# Interface changes in an antibody Fv designed against a bacterial toxin 34 domain-containing protein

The target was a bacterial toxin 34 domain-containing protein from Oscillatoriales.

Target sequence: MPSPGNQADTEIVAQAHALIQAGQAPTMRDALKILMQEAKRNRDMERQQRIKATQKAKDCRRSRQSHDKK

Starting Fv, numbered sequentially along each chain: VH: EVQLVESGPALVKPTQTLTLTCSFSGFSASDPRVRLSWIRQPPGKALEWLALINLGTSPNYITYSSSLKTRLTISKDTSKSQVVLTMTNMDPVDTATYYCARMLDIEDLDILIVDLWGRGTLVTVSS VL: QPVLTQPPSASGTPGQRVTISCSGSSSNIGDYGVSWYQQVPGTAPKLLIYGNSNRPSGVPDRFSGSKSATSASLAISGLQSEDEADYYCAAEDDDTFLYQVFGGGTKLTVL

Predicted starting complex, target first:
């Protein structure tokens, strides 16, 4: 049974944050798109679905954008 | 006022490299949700997105159209408020109006939009 | 194959309603919001609709947008002669890794 509470994948989120910290993406949205491009290039369908679910989990994207504003 | 102004040659010969400059003003370049893009339109034909770059002093985030990426280079000069596009090996099929465009990340809707377009500059590729 | 497909032309008479379709796939319209751009001949495009159905400030409420599954529609009610223009749908696409893919455009004629 899938968990009803959290749809963002913690491994995917951590990898996206690493891209941001390395200066390879300016936002979570861009970082997730880079990860999706890589997953499609590798034909990794499970990872694509995990990234897509993380993209749809709005709190991981909004936390960086909204909390960085004054 | 918010402005995007394209400049570059009106005529380029086949095989030459095109260099276009977009001068921008009137908005904050430090917001990571703001990007500049180049979009082209051949006469009487559809719009085609070419490339995008973030503004400001953060490290470059650059994306190219997959079909054209081997021919495109985009860069920024933050001291001049300019973004430059180069496109190598020009061919008559590359004749188009080239637009500088501002893209915004609309965080509530998880989309990128083009909310401001320059006037465009026509580049003709002919011998 | 075009990523986003629009009819090449559409027409209507003043006062009527016209719709313009945009057909895509799960990698673009299915997962991403759709924008529409109006381009009057000889001018740069302008944003008309974003996020499927939102109007920017200054766009009349007779312009509306909708999305269903992998297709989108722009509707123009109360058609006016000034609405004669080219209309482009746009979305992000995962399969081509484009931050913006445009439809082929629809030339709207007001009869």
């Amino acid at each position: 049974m899938p968990s009803p509470g959290n749809q963002a994948d913690t491994e995917i989120v951590a990898q996206a944050h690493a891209l941001i910290q390395a200066g390879q993406a300016p936002t979570m949205r861009d970082a997730l798109k880079i990860l999706m491009q890589e997953a499609k290039r590798n034909r990794d369908m499970e990872r694509q679905q995990r990234i897509k679910a993380t993209q749809k989990a709005k709190d991981c994207r909004r936390s960086r954008q909204s909390h960085d504003k004054k | 006022e918010v402005q995007l102004v394209e400049s570059g040659p009106a005529l380029v010969k086949p095989t030459q490299t095109l260099t276009l400059t977009c001068s921008f003003s009137g908005f904050s370049a430090s917001d990571p949700r703001v990007r500049l893009s180049w979009i082209r339109q051949p006469p009487g034909k559809a719009l085609e997105w070419l490339a995008l770059i973030n503004l400001g002093t953060s490290p470059n985030y650059i994306t190219y159209s997959s079909s054209l990426k081997t021919r495109l280079t985009i860069s920024k000069d933050t001291s001049k408020s300019q973004v430059v596009l180069t496109m190598t090996n020009m061919d008559p099929v590359d004749t188009a109006t080239y637009y500088c465009a501002r893209m915004l990340d609309i965080e509530d809707l998880d989309i990128l939009i083009v909310d401001l377009w320059g006037r465009g500059t026509l580049v003709t590729v002919s011998s | 194959q075009p990523v986003l497909t629009q009819p090449p032309s559409a027409s209507g008479t003043p006062g009527q309603r016209v719709t313009i379709s945009c057909s895509g796939s799960s990698s673009n319209i299915g997962d991403y919001g759709v924008s529409w751009y109006q381009q009057v001949p000889g001018t740069a495009p302008k944003l008309l609709i974003y996020g499927n159905s939102n109007r920017p400030s200054g766009v009349p409420d007779r312009f509306s947008g909708s999305k269903s599954a992998t297709s989108a529609s722009l509707a123009i009610s109360g058609l006016q002669s000034e609405d004669e223009a080219d209309y482009y749908c746009a979305a992000e696409d995962d399969d081509t890794f484009l931050y913006q893919v445009f439809g082929g455009g629809t030339k709207l004629t007001v009869l």

All structures and outcomes were computed rather than measured, with each effect derived by comparing predicted interfaces.

## The Arg29–Lys33 helix and the Arg61–Arg62 edge

The first mutant combined heavy-chain R33I and D105L with light-chain E92D and Y99P. It was predicted to hurt binding. In the starting design, heavy-chain Asp105 and light-chain Glu92 formed salt bridges with target Arg29, and Glu92 also paired with target Lys33. Light-chain Tyr99 lay against that lysine and hydrogen-bonded to target Asp30, while heavy-chain Arg33 sat near the like charge of target Lys69.

The mutant could not be placed reliably on the target. Lost polar contacts may have outweighed any relief of repulsion, but no single change could be blamed. The starting design remained the running best.

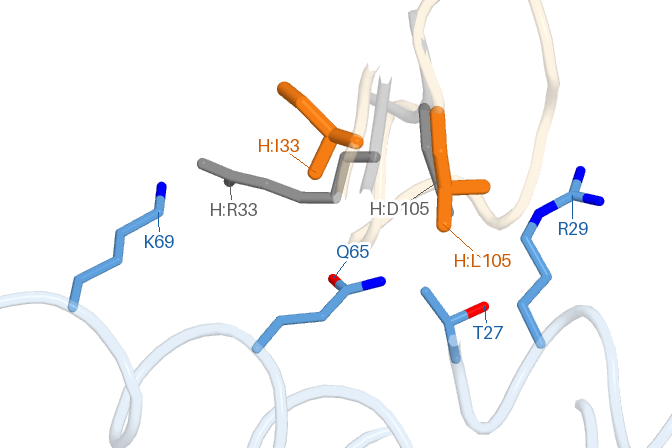
Heavy-chain D105L and R33I, superposed on the earlier pose near target Thr27, Arg29, Gln65 and Lys69, with old side chains gray, new ones orange and target residues blue. Each close-up shows one of several predicted models, with close polar atoms joined by dashes; the description keeps to bonds found in a majority of the models.

With heavy-chain D108E applied, predicted binding was essentially maintained. Asp108, in CDR-H3, had engaged target Arg62 through a salt bridge and a backbone hydrogen bond, whereas the longer glutamate found no stable partner. This suggested that the Arg62 contact contributed little. The change was not kept.

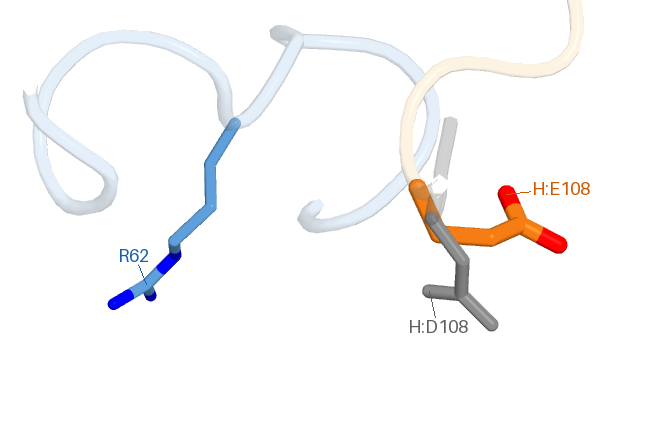
Heavy-chain D108E beside target Arg62.

As for heavy-chain D110N with light-chain Y32R, F97L and Y99S, the combination left predicted affinity about as it was. The pose shifted, and heavy-chain Asn110 gave up salt bridges to target Arg29 and Arg61 while hydrogen-bonding to Arg29 and the Gln55 backbone. Light-chain Arg32 hydrogen-bonded to target Gln55 but approached the like charge of Arg29. Light-chain residue 97 moved from target Gln37 and Lys40 to Lys33 and Gln55, and light-chain Ser99 retained none of the tyrosine's contacts. New contacts in the shifted pose may have offset the losses, and the running best was unchanged.

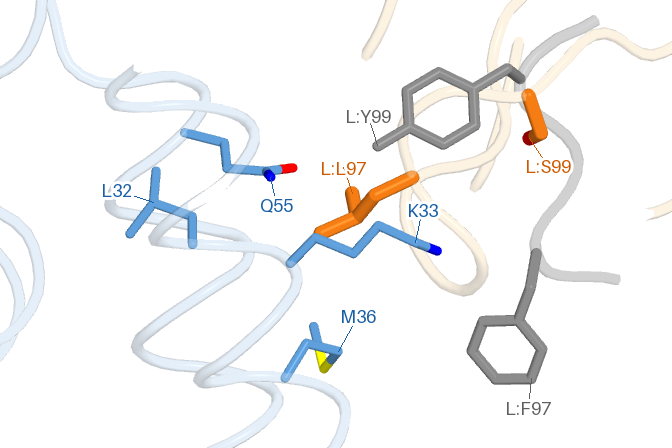
Light-chain F97L and Y99S near target Leu32, Lys33, Met36 and Gln55, with the old binder superposed on the new pose.

## The patch around Pro26

Heavy-chain Y61D made predicted binding weaker. Tyr61, in CDR-H2, had covered target Ala25, Pro26, Asp30 and Ile34, and no dependable pose emerged without it. Aspartate probably offered too little surface to this largely nonpolar patch and may also have been repelled by target Asp30. The tyrosine was retained.

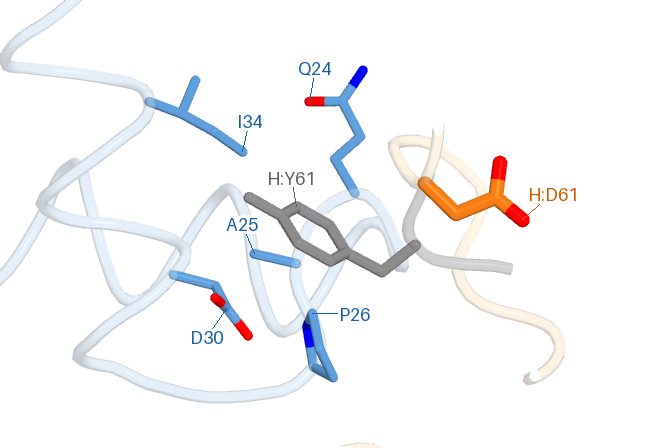
Heavy-chain Y61D with target Gln24, Ala25, Pro26, Asp30 and Ile34.

The next mutant carried heavy-chain Y61F and D110E with light-chain E92D and Y99F. It did not appreciably alter predicted binding and was set aside. Heavy-chain Phe61 still covered target Ala25, Pro26 and Asp30, and heavy-chain Glu110 kept the salt bridge to target Arg61 but not to Arg29. Light-chain Asp92 preserved the pairing with target Arg29 and Lys33, while light-chain Phe99 stayed against that lysine without the hydrogen bond to target Asp30. Conserving the rings and charges apparently sufficed, even without the tyrosine hydroxyls.

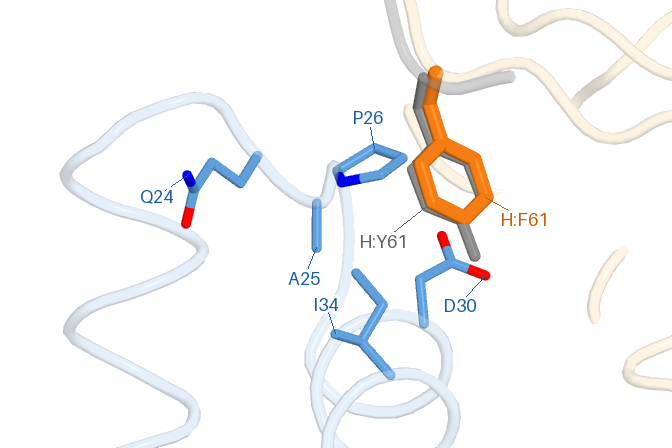
Heavy-chain Y61F with target Gln24, Ala25, Pro26, Asp30 and Ile34.

## The loops surrounding Arg29

With light-chain Y32D applied, predicted binding was enhanced. Tyr32, in CDR-L1, had only grazed target Arg29, Lys33 and Gln55, whereas aspartate formed a salt bridge with Arg29. Heavy-chain Asp105 exchanged its own bridge to that arginine for a hydrogen bond to target Thr27, and heavy-chain Asp110 lost its bridge to target Arg61. In this background, an acid seemed to suit the basic surroundings better than a loosely placed ring. The mutant became the running best.

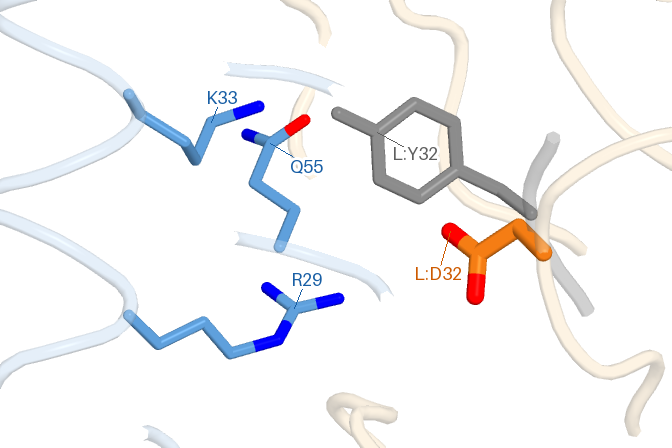
Light-chain Y32D near target Arg29, Lys33 and Gln55.

Regarding heavy-chain Y61R, D105Q, I111W and L112Q, the set greatly weakened predicted affinity and was discarded. Tyr61 had rested on target Pro26 and Asp30, and heavy-chain Asp105 had contacted target Thr27 and Arg29. Heavy-chain Ile111 and Leu112 had scarcely reached that arginine. No trustworthy pose was obtained. Losing the ring at position 61 and making the binder more positive against a basic surface were plausible causes, although neither was isolated.

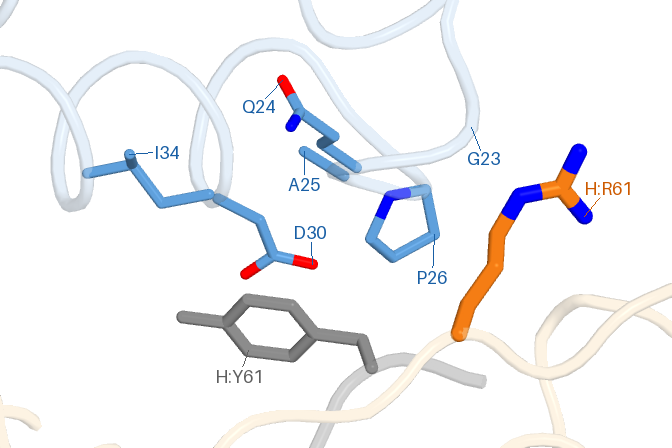
Heavy-chain Y61R beside target Gly23 to Pro26, Asp30 and Ile34.

Heavy-chain D105L and D108E, together with light-chain E92D and Y99A, made predicted binding weaker. The binding mode became uncertain, and the changes were dropped. Because D108E and E92D had been tolerated earlier, the other changes were likelier causes. Heavy-chain Leu105 had no side-chain group able to hydrogen-bond to target Thr27, and light-chain Ala99 lacked the ring that had lain against target Lys33. However, serine at light-chain position 99 had been accommodated in a shifted pose, so any cost of losing that ring appeared to depend on context.

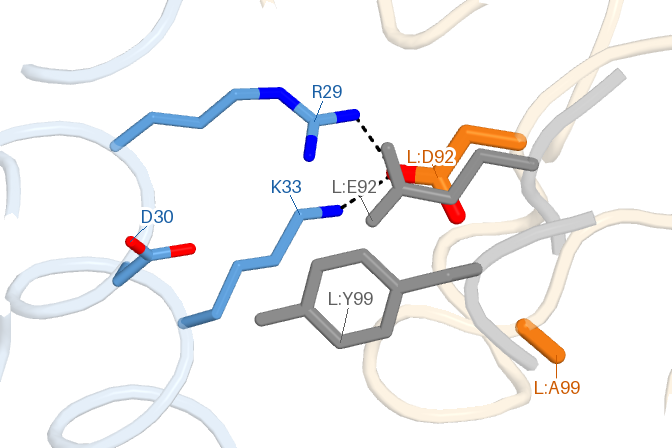
Light-chain E92D and Y99A near target Arg29, Asp30 and Lys33.

Another mutant joined heavy-chain D105L and E107F to light-chain F97Y and Y99F. It was predicted to hurt binding severely and was not retained. Heavy-chain Glu107 had contacted target Arg62 and the Ser63 backbone, and light-chain Phe97 had lain across target Met36, Gln37 and Lys40. The new contacts could not be assigned. Since the light-chain changes were conservative, replacing CDR-H3 acids with hydrophobic residues was the more plausible explanation.

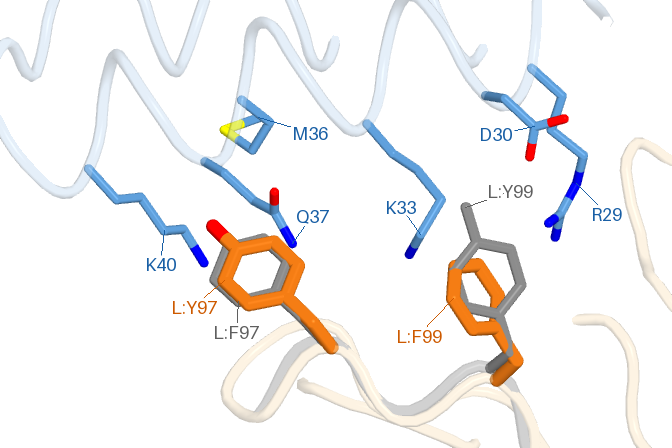
Light-chain F97Y and Y99F, superposed on the earlier pose near target Asp30, Lys33, Met36, Gln37 and Lys40.

With heavy-chain D108E applied again, now alongside light-chain Asp32, predicted binding was roughly maintained. Glutamate lost the salt bridge to target Arg62 and a backbone hydrogen bond to Arg61, while heavy-chain Asp110 regained its bridge to the latter. This edge of the interface again seemed forgiving, and the running best stood.

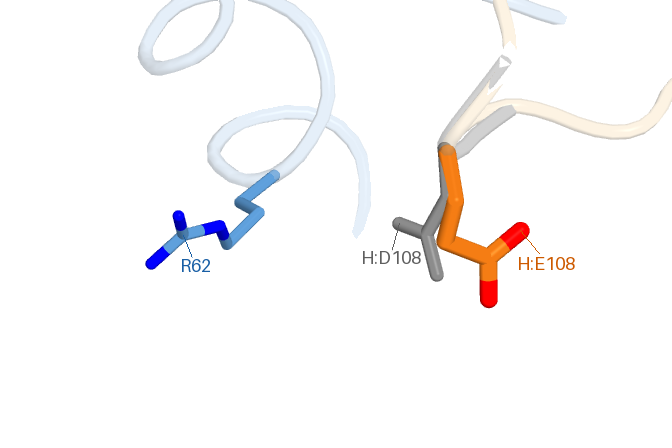
Heavy-chain D108E near target Arg62.

As for heavy-chain L112E, it greatly improved predicted affinity. Where the CDR-H3 leucine had merely brushed target Arg29, glutamate formed a salt bridge, and light-chain Asp32 lost its own bridge to that residue. Heavy-chain Asn54 and Asp105 also gained packing against target Pro26 and Thr27, respectively. The new ion pair and closer fit apparently outweighed the proximity of the glutamate to target Asp30. The change was carried into the running best.

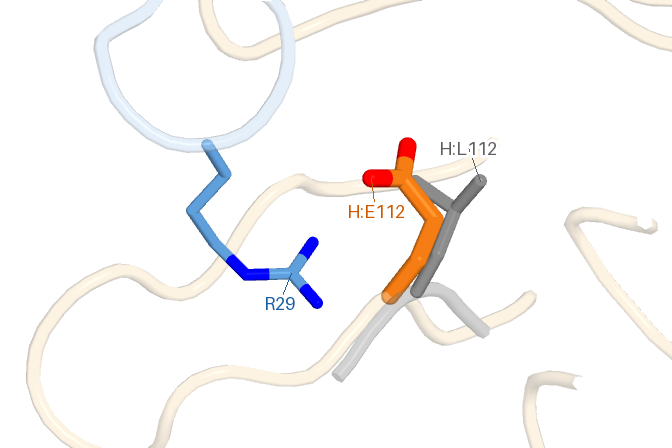
Heavy-chain L112E beside target Arg29.

Heavy-chain Y61W, E107S and E112A with light-chain D95E made predicted binding weaker. Heavy-chain Trp61 covered the target's Pro26 patch and added a hydrogen bond to Asp30, while heavy-chain residue 107 remained marginal. However, heavy-chain Ala112 lost the salt bridge to target Arg29, light-chain Glu95 lost that to target Lys40, and heavy-chain Asp105 released target Thr27. These losses explained the result more readily than the larger ring did, although the effects were not separated. None of the changes was kept.

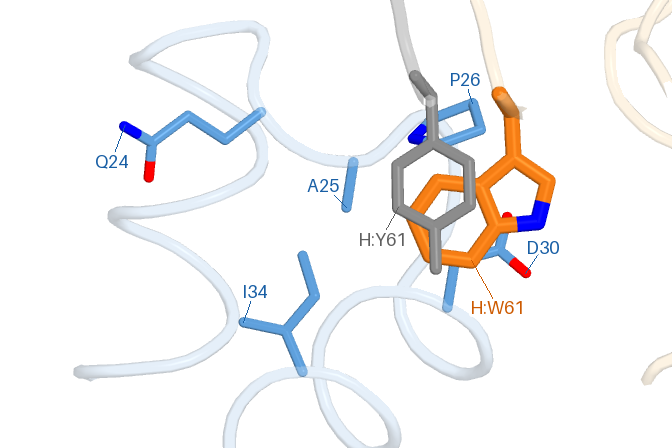
Heavy-chain Y61W with target Gln24, Ala25, Pro26, Asp30 and Ile34.

The following mutant comprised heavy-chain R35Q and E107K with light-chain E92D and Y99P. It was predicted to hurt binding greatly, gave no reliable pose and was discarded. Heavy-chain Arg35 and light-chain Tyr99 had both held target Asp30, by a salt bridge and a hydrogen bond, respectively, so their joint removal was a likely cause. Heavy-chain Lys107 may also have been repelled by target Arg29 and Arg61, and proline may have distorted CDR-L3.

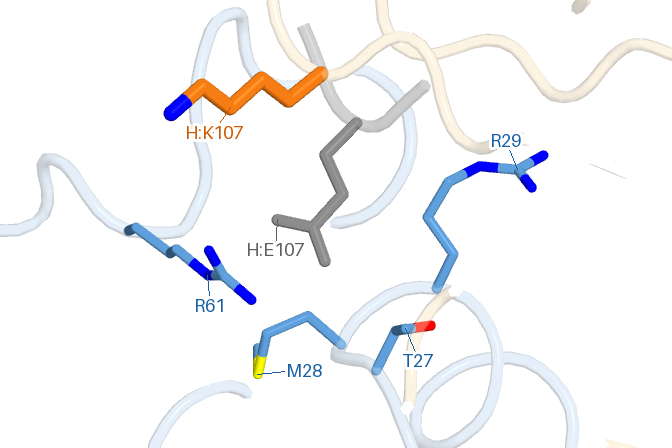
Heavy-chain E107K, superposed on the earlier pose near target Thr27, Met28, Arg29 and Arg61.

## The Lys52–Lys56 and Pro26 flanks

With light-chain D94E applied, predicted binding was approximately maintained. Either acid at this CDR-L3 position paired with target Lys52, although glutamate lost a backbone hydrogen bond to target Lys40. Charge seemed to matter more than length, and the running best stayed as it was.

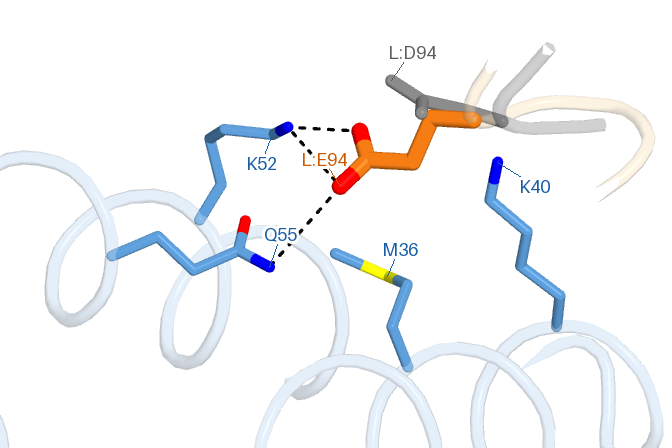
Light-chain D94E near target Met36, Lys40, Lys52 and Gln55.

Regarding heavy-chain A29V and I111V with light-chain D32W and D94E, the combination improved predicted affinity and became the running best. Light-chain Asp32 had been without a stable partner since heavy-chain L112E, and tryptophan now rested against target Gln55. Light-chain Glu94 kept the bridge to target Lys52, lay against Met36 and Lys40, and hydrogen-bonded to Gln55. Light-chain Asp31 gained contacts with target Lys56, while heavy-chain Asp110 let go of target Arg29.

The heavy-chain valines, like their predecessors, made little or no contact. The light-chain contacts were therefore the likelier source of the gain, but D94E alone had been neutral and no change could be credited individually.

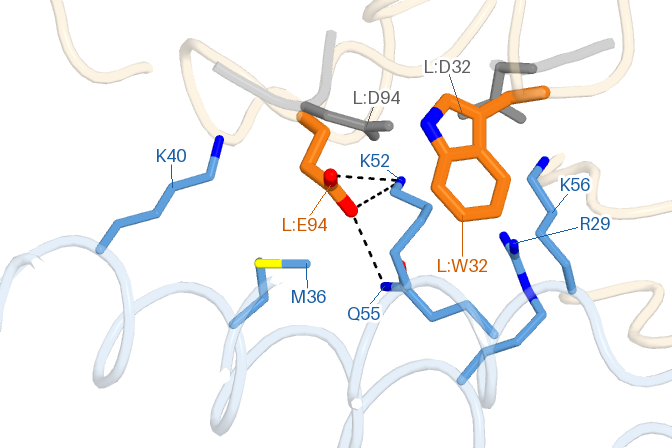
Light-chain D94E and D32W among target Arg29, Met36, Lys40, Lys52, Gln55 and Lys56.

Heavy-chain Y61V made predicted binding much weaker and was not kept. Valine still touched target Pro26 but no longer reached Asp30 or Ile34. New contacts from heavy-chain Pro59 to target Gly23 and from heavy-chain Asp110 to target Arg29 did not compensate. Hydrophobicity alone thus seemed insufficient without the reach and flat face of an aromatic ring.

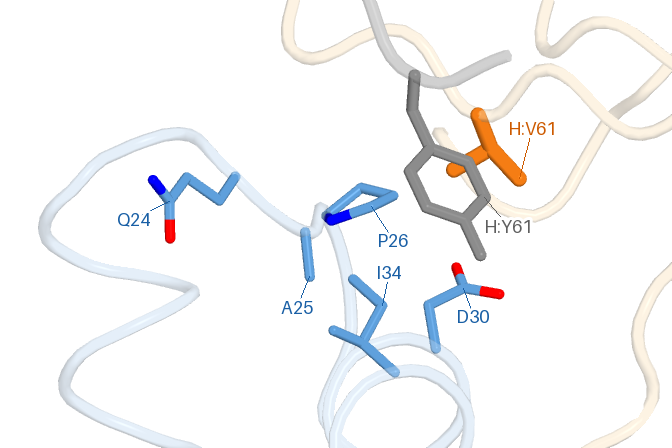
Heavy-chain Y61V with target Gln24, Ala25, Pro26, Asp30 and Ile34.

## The whole interface

The best design overall carried heavy-chain A29V, I111V and L112E with light-chain Y32W and D94E. It was predicted to bind far better than the starting design, and its interface was modelled with confidence.

Final sequences: VH: EVQLVESGPALVKPTQTLTLTCSFSGFSVSDPRVRLSWIRQPPGKALEWLALINLGTSPNYITYSSSLKTRLTISKDTSKSQVVLTMTNMDPVDTATYYCARMLDIEDLDVEIVDLWGRGTLVTVSS VL: QPVLTQPPSASGTPGQRVTISCSGSSSNIGDWGVSWYQQVPGTAPKLLIYGNSNRPSGVPDRFSGSKSATSASLAISGLQSEDEADYYCAAEDEDTFLYQVFGGGTKLTVL

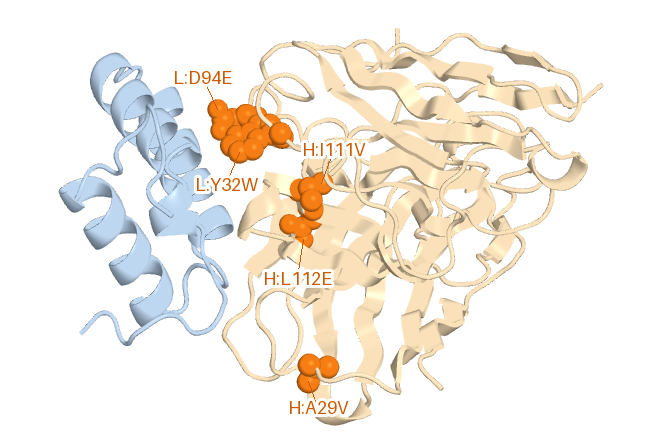
The final complex, with the target pale blue, the binder pale orange and side chains that differ from the start as orange spheres.

The predictions favored acidic side chains facing this basic surface. In the final model, heavy-chain Asp105 paired with target Arg29, and light-chain Glu92 with target Arg29 and Lys33. Light-chain Asp31, Glu94 and Asp95 engaged the cluster of target Lys40, Lys52 and Lys56. Glutamate at heavy-chain position 112 gave the largest predicted gain, although its salt bridge to target Arg29 was not evident in the final model. Target Asp30 was the acidic exception, held by heavy-chain Arg35 and light-chain Tyr99.

The predictions also favored an aromatic ring at heavy-chain position 61, spanning target Pro26, Asp30 and Ile34. Light-chain Trp32, Phe97 and Tyr99 supplied further packing, though their individual value was not isolated. Exchanging aspartate for glutamate at heavy-chain position 108 or light-chain position 94 mattered little by itself. The clearest thing to avoid was a small side chain at heavy-chain position 61. On the less direct evidence of combined changes, the predictions also disfavored hydrophobic or basic replacements for the CDR-H3 acids, and proline at light-chain position 99.